Student: The target is human Ras and Rab interactor 2 (RIN2): FQNYLRVAFQEVNSGCTGKTLLVRPYITTEDVCQICAEKFKVGDPEEYSLFLFVDETWQQLAEDTYPQKIKAELHSRPQPHIFHFVYKRIKN

The starting nanobody is: QLQLQESGPGLVKPSETLSLTCTVSGGSISSRTYYWGWIRQPPGKGLEWIGHIYYTGNTHYNPSLKDRVTISVDTSKNQFSLKLSSVTAADTAVYYCARHHGQVAGRIPEFDYRGQGTLVTVSS

Modelled complex:
């Protein structure tokens, strides 16, 4: 089973870095944000959220969404899709 | 308990902007769990998702409509709104506001609460 989630971290004053997180299949967006706050060492985690970039658009993910389920849904599309999960500030 | 109610003009002239407000009662629009969305159903046709907004102000729109759509939220009034610009007769539909979980595939989301709907006719 795949228990990995690739998350990019975007900061205003530094580029974008990424980490592959070891996660449970049913992890929530809220839990991913907690892990990201620790892994990326943000001091103000309430100002960050997990976003999905797909189809040239951004979507802020609500706390009880499931990134692994979203990933599976995107992979099941009939055409290939480029997407990224991004931990970034709610307001740019 | 939780109720959603659409309000706004039922008749809009071509090329003008359709504007609707959804008033949420029996619960708070400031939810970390749910999105607040707009859907529509043209006469004799299926449902079409227009877009949604999270309480933070972040939006996600149907790509086919995104150039004409603005969704806004006013948490102090427990309301969210739709503006659809440059309307034509093809925009005549019953418009619904709704609460739903996120969706990714651009398909109609699963709603748990929806308003009664309001008919908006685009006509000269």
């Amino acid at each position: 089973f795949q228990n990995y989630l690739r998350v990019a971290f975007q900061e205003v004053n530094s580029g974008c870095t990424g980490k592959t997180l070891l996660v449970r299949p049913y992890i929530t967006t809220e839990d991913v944000c907690q892990i990201c706050a620790e892994k990326f060492k943000v001091g103000d985690p309430e100002e960050y959220s997990l976003f999905l970039f797909v189809d040239e658009t951004w979507q802020q993910l609500a706390e009880d969404t499931y990134p692994q389920k979203i990933k599976a849904e995107l992979h099941s599309r009939p055409q290939p899709h480029i997407f990224h999960f991004v931990y970034k500030r709610i307001k740019n | 308990q939780l109720q959603l109610q659409e309000s706004g003009p039922g008749l809009v002239k071509p090329s003008e902007t359709l504007s609707l407000t959804c008033t949420v009662s029996g619960g708070s629009i400031s939810s970390r769990t749910y999105y607040w969305g707009w859907i529509r159903q043209p006469p004799g046709k299926g449902l079409e998702w227009i877009g949604h907004i999270y309480y933070t102000g972040n939006t996600h729109y149907n790509p086919s409509l995104k150039d004409r759509v603005t969704i806004s939220v006013d948490t102090s009034k427990n309301q969210f709104s739709l503006k659809l610009s440059s309307v034509t007769a093809a925009d005549t539909a019953v418009y619904y506001c709704a609460r739903h979980h996120g969706q990714v595939a651009g398909r109609i989301p699963e709603f748990d609460y929806r308003g009664q709907g309001t008919l908006v006719t685009v006509s000269s």

Tutor: Every structure and binding outcome we discuss is computed, not measured.

Student: Numbering each chain sequentially, what does the binder's double mutation N58F+H60S do in the first round?

Tutor: It ranks about level with the start, which remains the parent sequence. In CDR2, F58 loses asparagine's hydrogen bond to target Q60 but adds contact with target W58 and Q59. S60 gives up histidine's contact with target Q59 and hydrogen-bonds to the W58 backbone. The pose also shifts, and the gains may offset the losses.

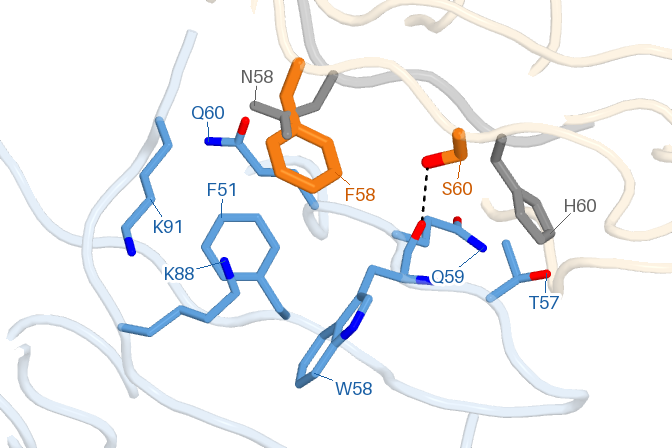
N58F+H60S near target F51, W58, Q59 and Q60, with old side chains gray, new ones orange and target residues blue. Only one of the repeated predictions is pictured each time, with dashes for its possible hydrogen bonds; some don't hold up in repeat predictions, and the text doesn't count them.

Student: What about H60Q alone?

Tutor: The ranking hardly moves. Glutamine hydrogen-bonds to target T57 instead of resting against Q59, apparently an even trade.

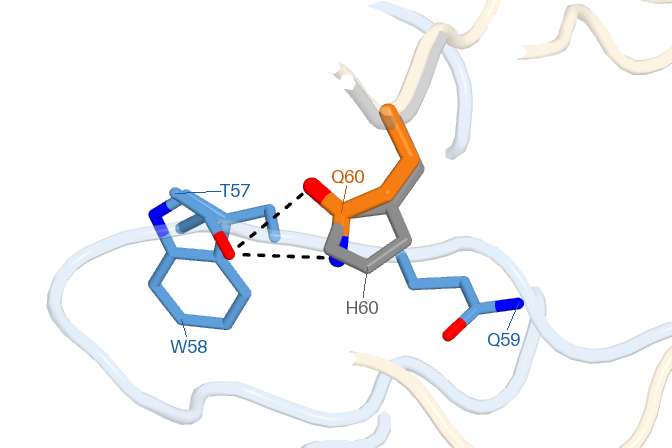
H60Q beside target T57, W58 and Q59.

Student: And H60W?

Tutor: That ranks far lower. Histidine sits against target Q59, whereas with tryptophan the binder has no reliable predicted placement. The fused rings may be too bulky beside this target strand.

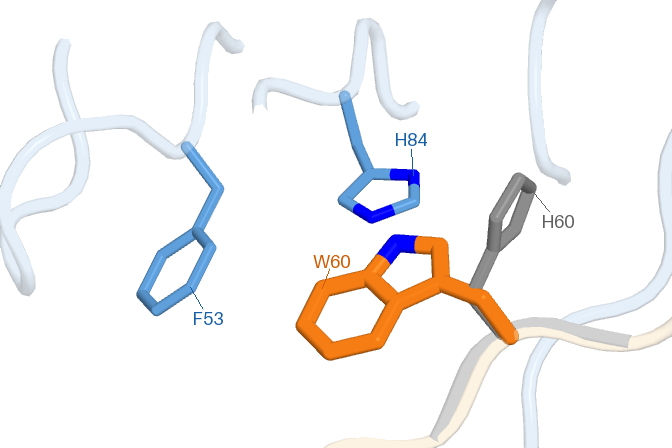
H60W with target F53 and H84, the old binder overlaid on the new pose.

Student: How does H60Y+A105Y fare?

Tutor: It ranks higher and becomes the parent sequence. Y60 keeps the contact with target Q59 and adds T57. In CDR3, A105 only grazes target R77, while Y105 lies against both L74 and R77. An aromatic ring plausibly suits leucine and arginine's long hydrocarbon stem. But the pose shifts and the mutations arrive together, so neither earns the credit alone.

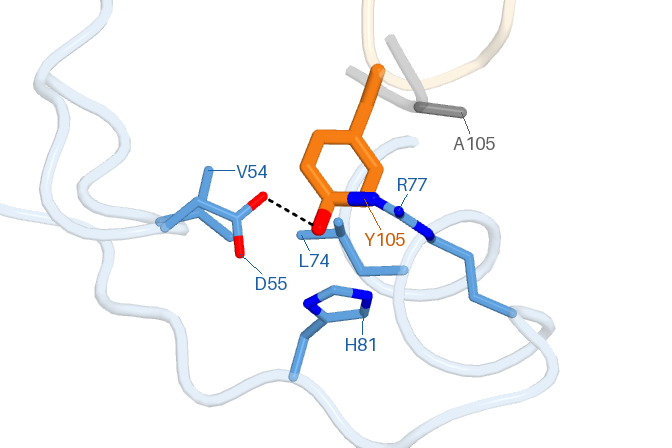
A105Y among target V54, D55, L74, R77 and H81.

Student: What happens with Q103L?

Tutor: It ranks about the same and is not kept. Glutamine at this CDR3 position touches target I70, on a helix; leucine meets L52, Q59, L61 and T65 instead. Binder H101 also loses a hydrogen bond to the backbone of target D64. Touching more residues need not improve predicted binding.

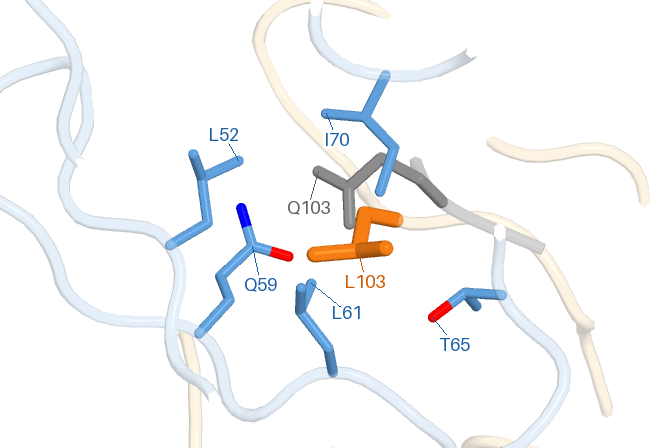
Q103L with target L52, Q59, L61, T65 and I70.

Student: And N58V, back in CDR2?

Tutor: This one roughly ties, so N58 stays. Valine cannot make asparagine's hydrogen bond to the backbone of target Q60, but it still touches that residue and adds F51. Nonpolar contact may make up for the missing bond.

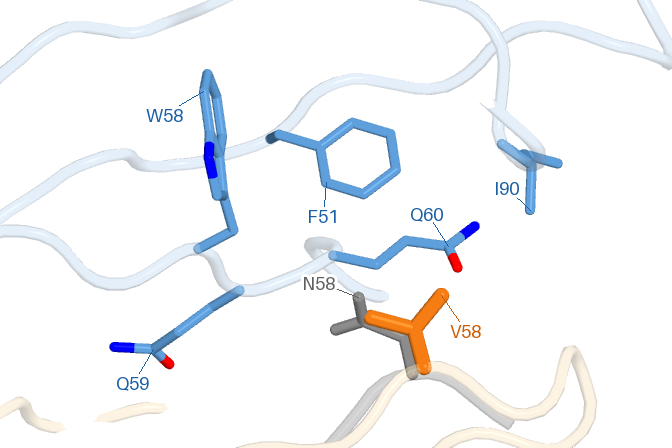
N58V near target F51, Q60 and I90.

Student: What does N58E do?

Tutor: The design ranks far lower. Asparagine hydrogen-bonds to target Q60, but with glutamate the modelled complex is too uncertain to read contacts from. One possibility is that burying a negative charge near target F51 is costly.

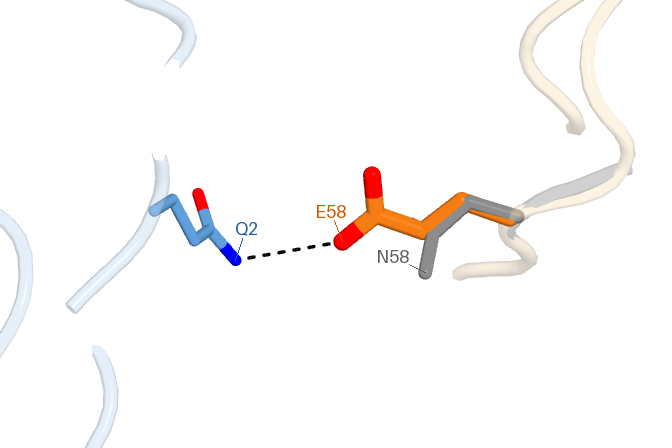
N58E with target Q2, the old binder overlaid on the new pose.

Student: How about Q103F?

Tutor: It ranks higher, joining Y60 and Y105 in the parent sequence. Phenylalanine keeps glutamine's contact with target I70 while reaching L52 and Q59 on the strands. Leucine reaches those two but lets go of I70, which suggests that the larger ring helps by spanning nonpolar surface from strand to helix.

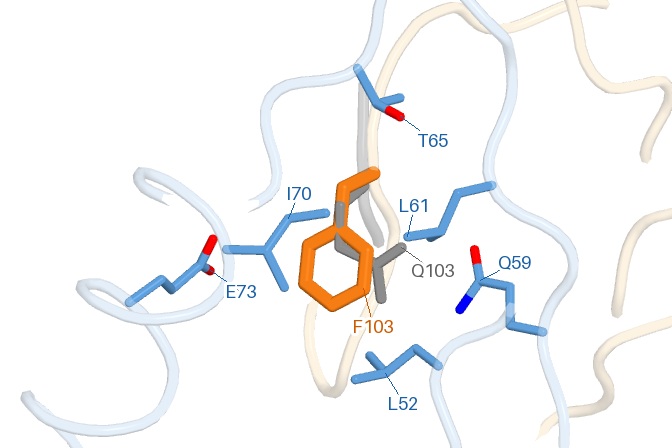
Q103F among target L52, Q59, L61 and I70.

Student: What comes of H101T, also in CDR3?

Tutor: It ranks lower and is dropped. Histidine touches and hydrogen-bonds to D64 in a target loop, whereas threonine makes no lasting contact, probably because it is too short. Binder V104 and Y105 lose hydrogen bonds too.

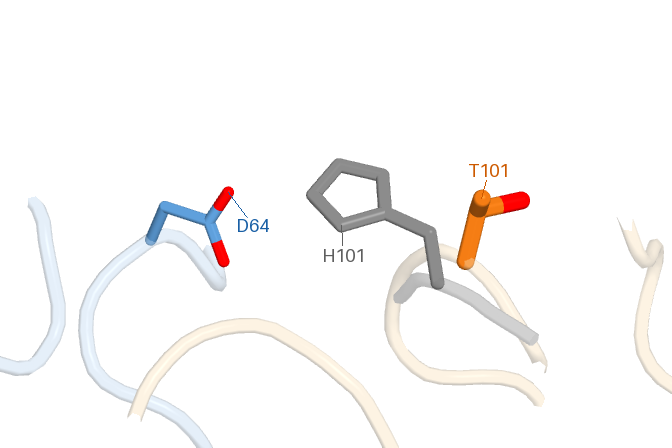
H101T beside target D64.

Student: Where does N58M land?

Tutor: About even with the parent sequence, which stands. Methionine trades the hydrogen bond to target Q60 for contact with F51, much as valine does. Elsewhere, binder R32 gains a salt bridge to target E46 while binder H101 loses its hold on target D64, so the changes may cancel.

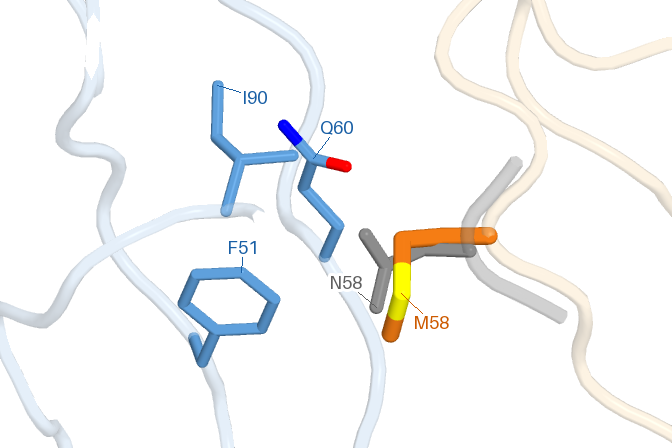
N58M near target F51, Q60 and I90.

Student: And H101R?

Tutor: Arginine ranks higher and is carried forward. A salt bridge to target D64 replaces histidine's hydrogen bond and packing there. Taken with threonine's result, this suggests that reach and positive charge suit the position facing that aspartate.

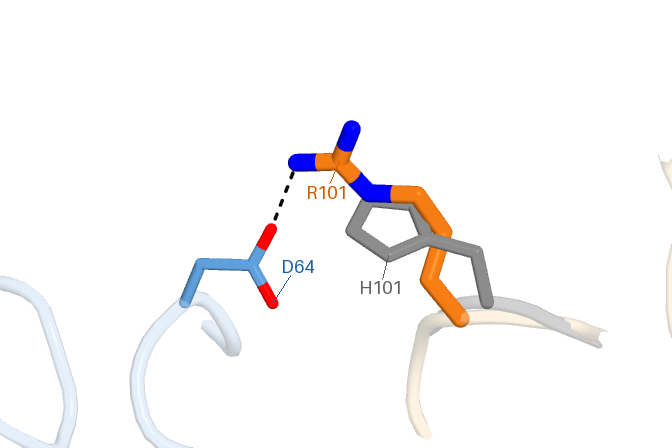
H101R beside target D64.

Student: What is the effect of G106W?

Tutor: It ranks slightly lower, so glycine stays. Glycine scarcely meets target R77, while tryptophan covers E73, L74 and R77. Its CDR3 neighbour Y105 gains a hydrogen bond to target R77 but loses one to H81, along with packing against D55. The added bulk may unsettle that tyrosine.

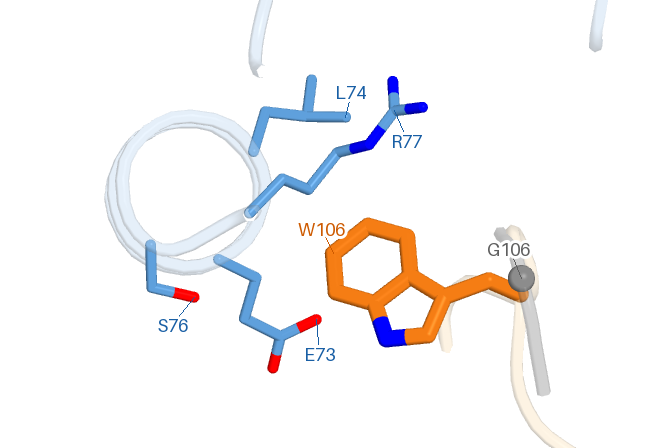
G106W with target E73, L74, S76 and R77.

Student: How does the round with T33N, in CDR1, go?

Tutor: There is no real change in rank, and T33 remains. Both side chains touch target D64, and asparagine adds a hydrogen bond to its backbone. Meanwhile binder N58 and F103 lose contact with target F51 and Q59, respectively, perhaps offsetting the gain.

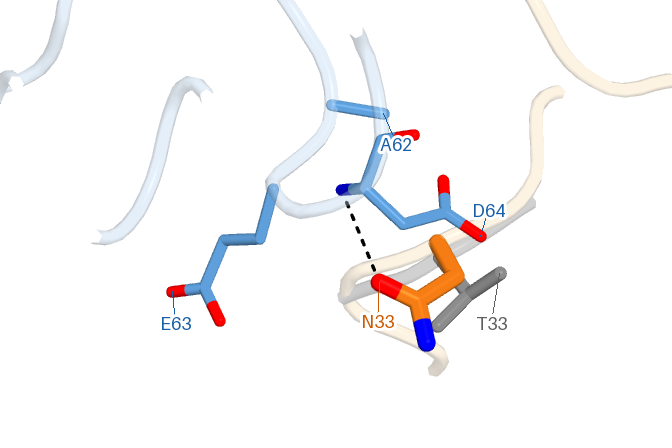
T33N beside target A62, E63 and D64.

Student: And T59F?

Tutor: It ranks alongside the parent sequence and is not adopted. Threonine and phenylalanine alike only brush target W58 from this CDR2 position, so the ring seems to find little to engage.

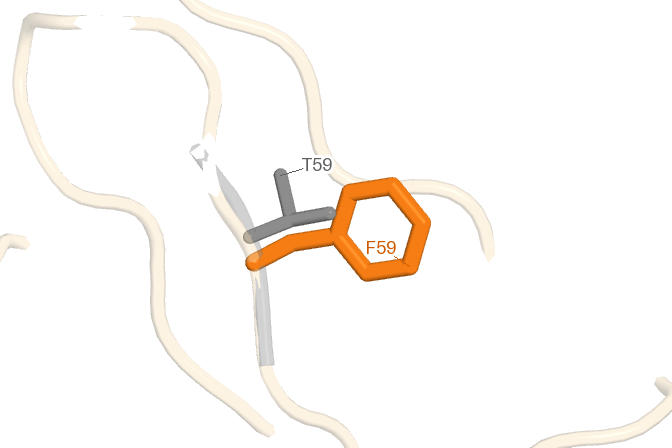
T59F, with no target residue close enough to be drawn.

Student: Which design is best overall?

Tutor: The one carrying H60Y+H101R+Q103F+A105Y, which ranks far higher than the start and has a confidently predicted interface: QLQLQESGPGLVKPSETLSLTCTVSGGSISSRTYYWGWIRQPPGKGLEWIGHIYYTGNTYYNPSLKDRVTISVDTSKNQFSLKLSSVTAADTAVYYCARHRGFVYGRIPEFDYRGQGTLVTVSS

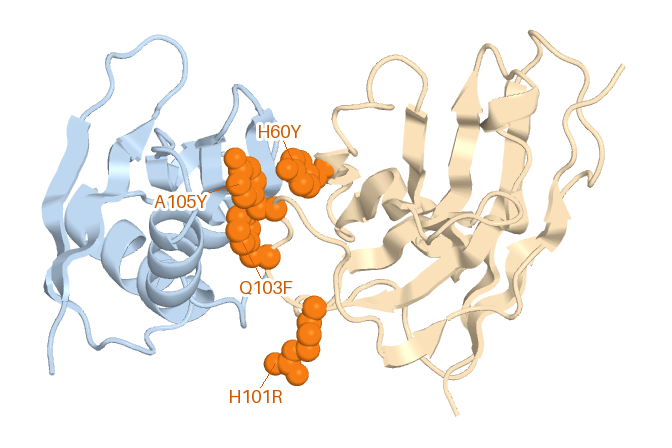
The whole final complex, with the target pale blue, the binder pale orange and side chains that differ from the start as orange spheres.

Student: So what does this target want from a binder?

Tutor: In CDR3, the predictions favor a long, positive side chain at 101 to pair with target D64, and an aromatic ring at 103 against target L52, Q59, I70 and L74. They also favor tyrosines at 60 and 105, though only as a pair is there evidence for them. In the final model, Y60 rests on target Q59, while Y105 lies against target V54, L74 and R77 and hydrogen-bonds to D55 and H81.

Polar contacts complete that interface. Binder R32 forms a salt bridge with target E63, binder Y35 hydrogen-bonds to the backbone of target Q60 and A62, binder T56 and N58 bond to target Q60, and binder V104 makes a backbone hydrogen bond with target Q59. Of these, only N58 is varied, and it accepts uncharged, nonpolar replacements without gain.

The predictions argue strongly against tryptophan at binder position 60 and glutamate at 58, plainly against threonine at 101, and mildly against tryptophan at 106. They favor side chains whose reach and chemistry match the target surface over those that simply add contacts.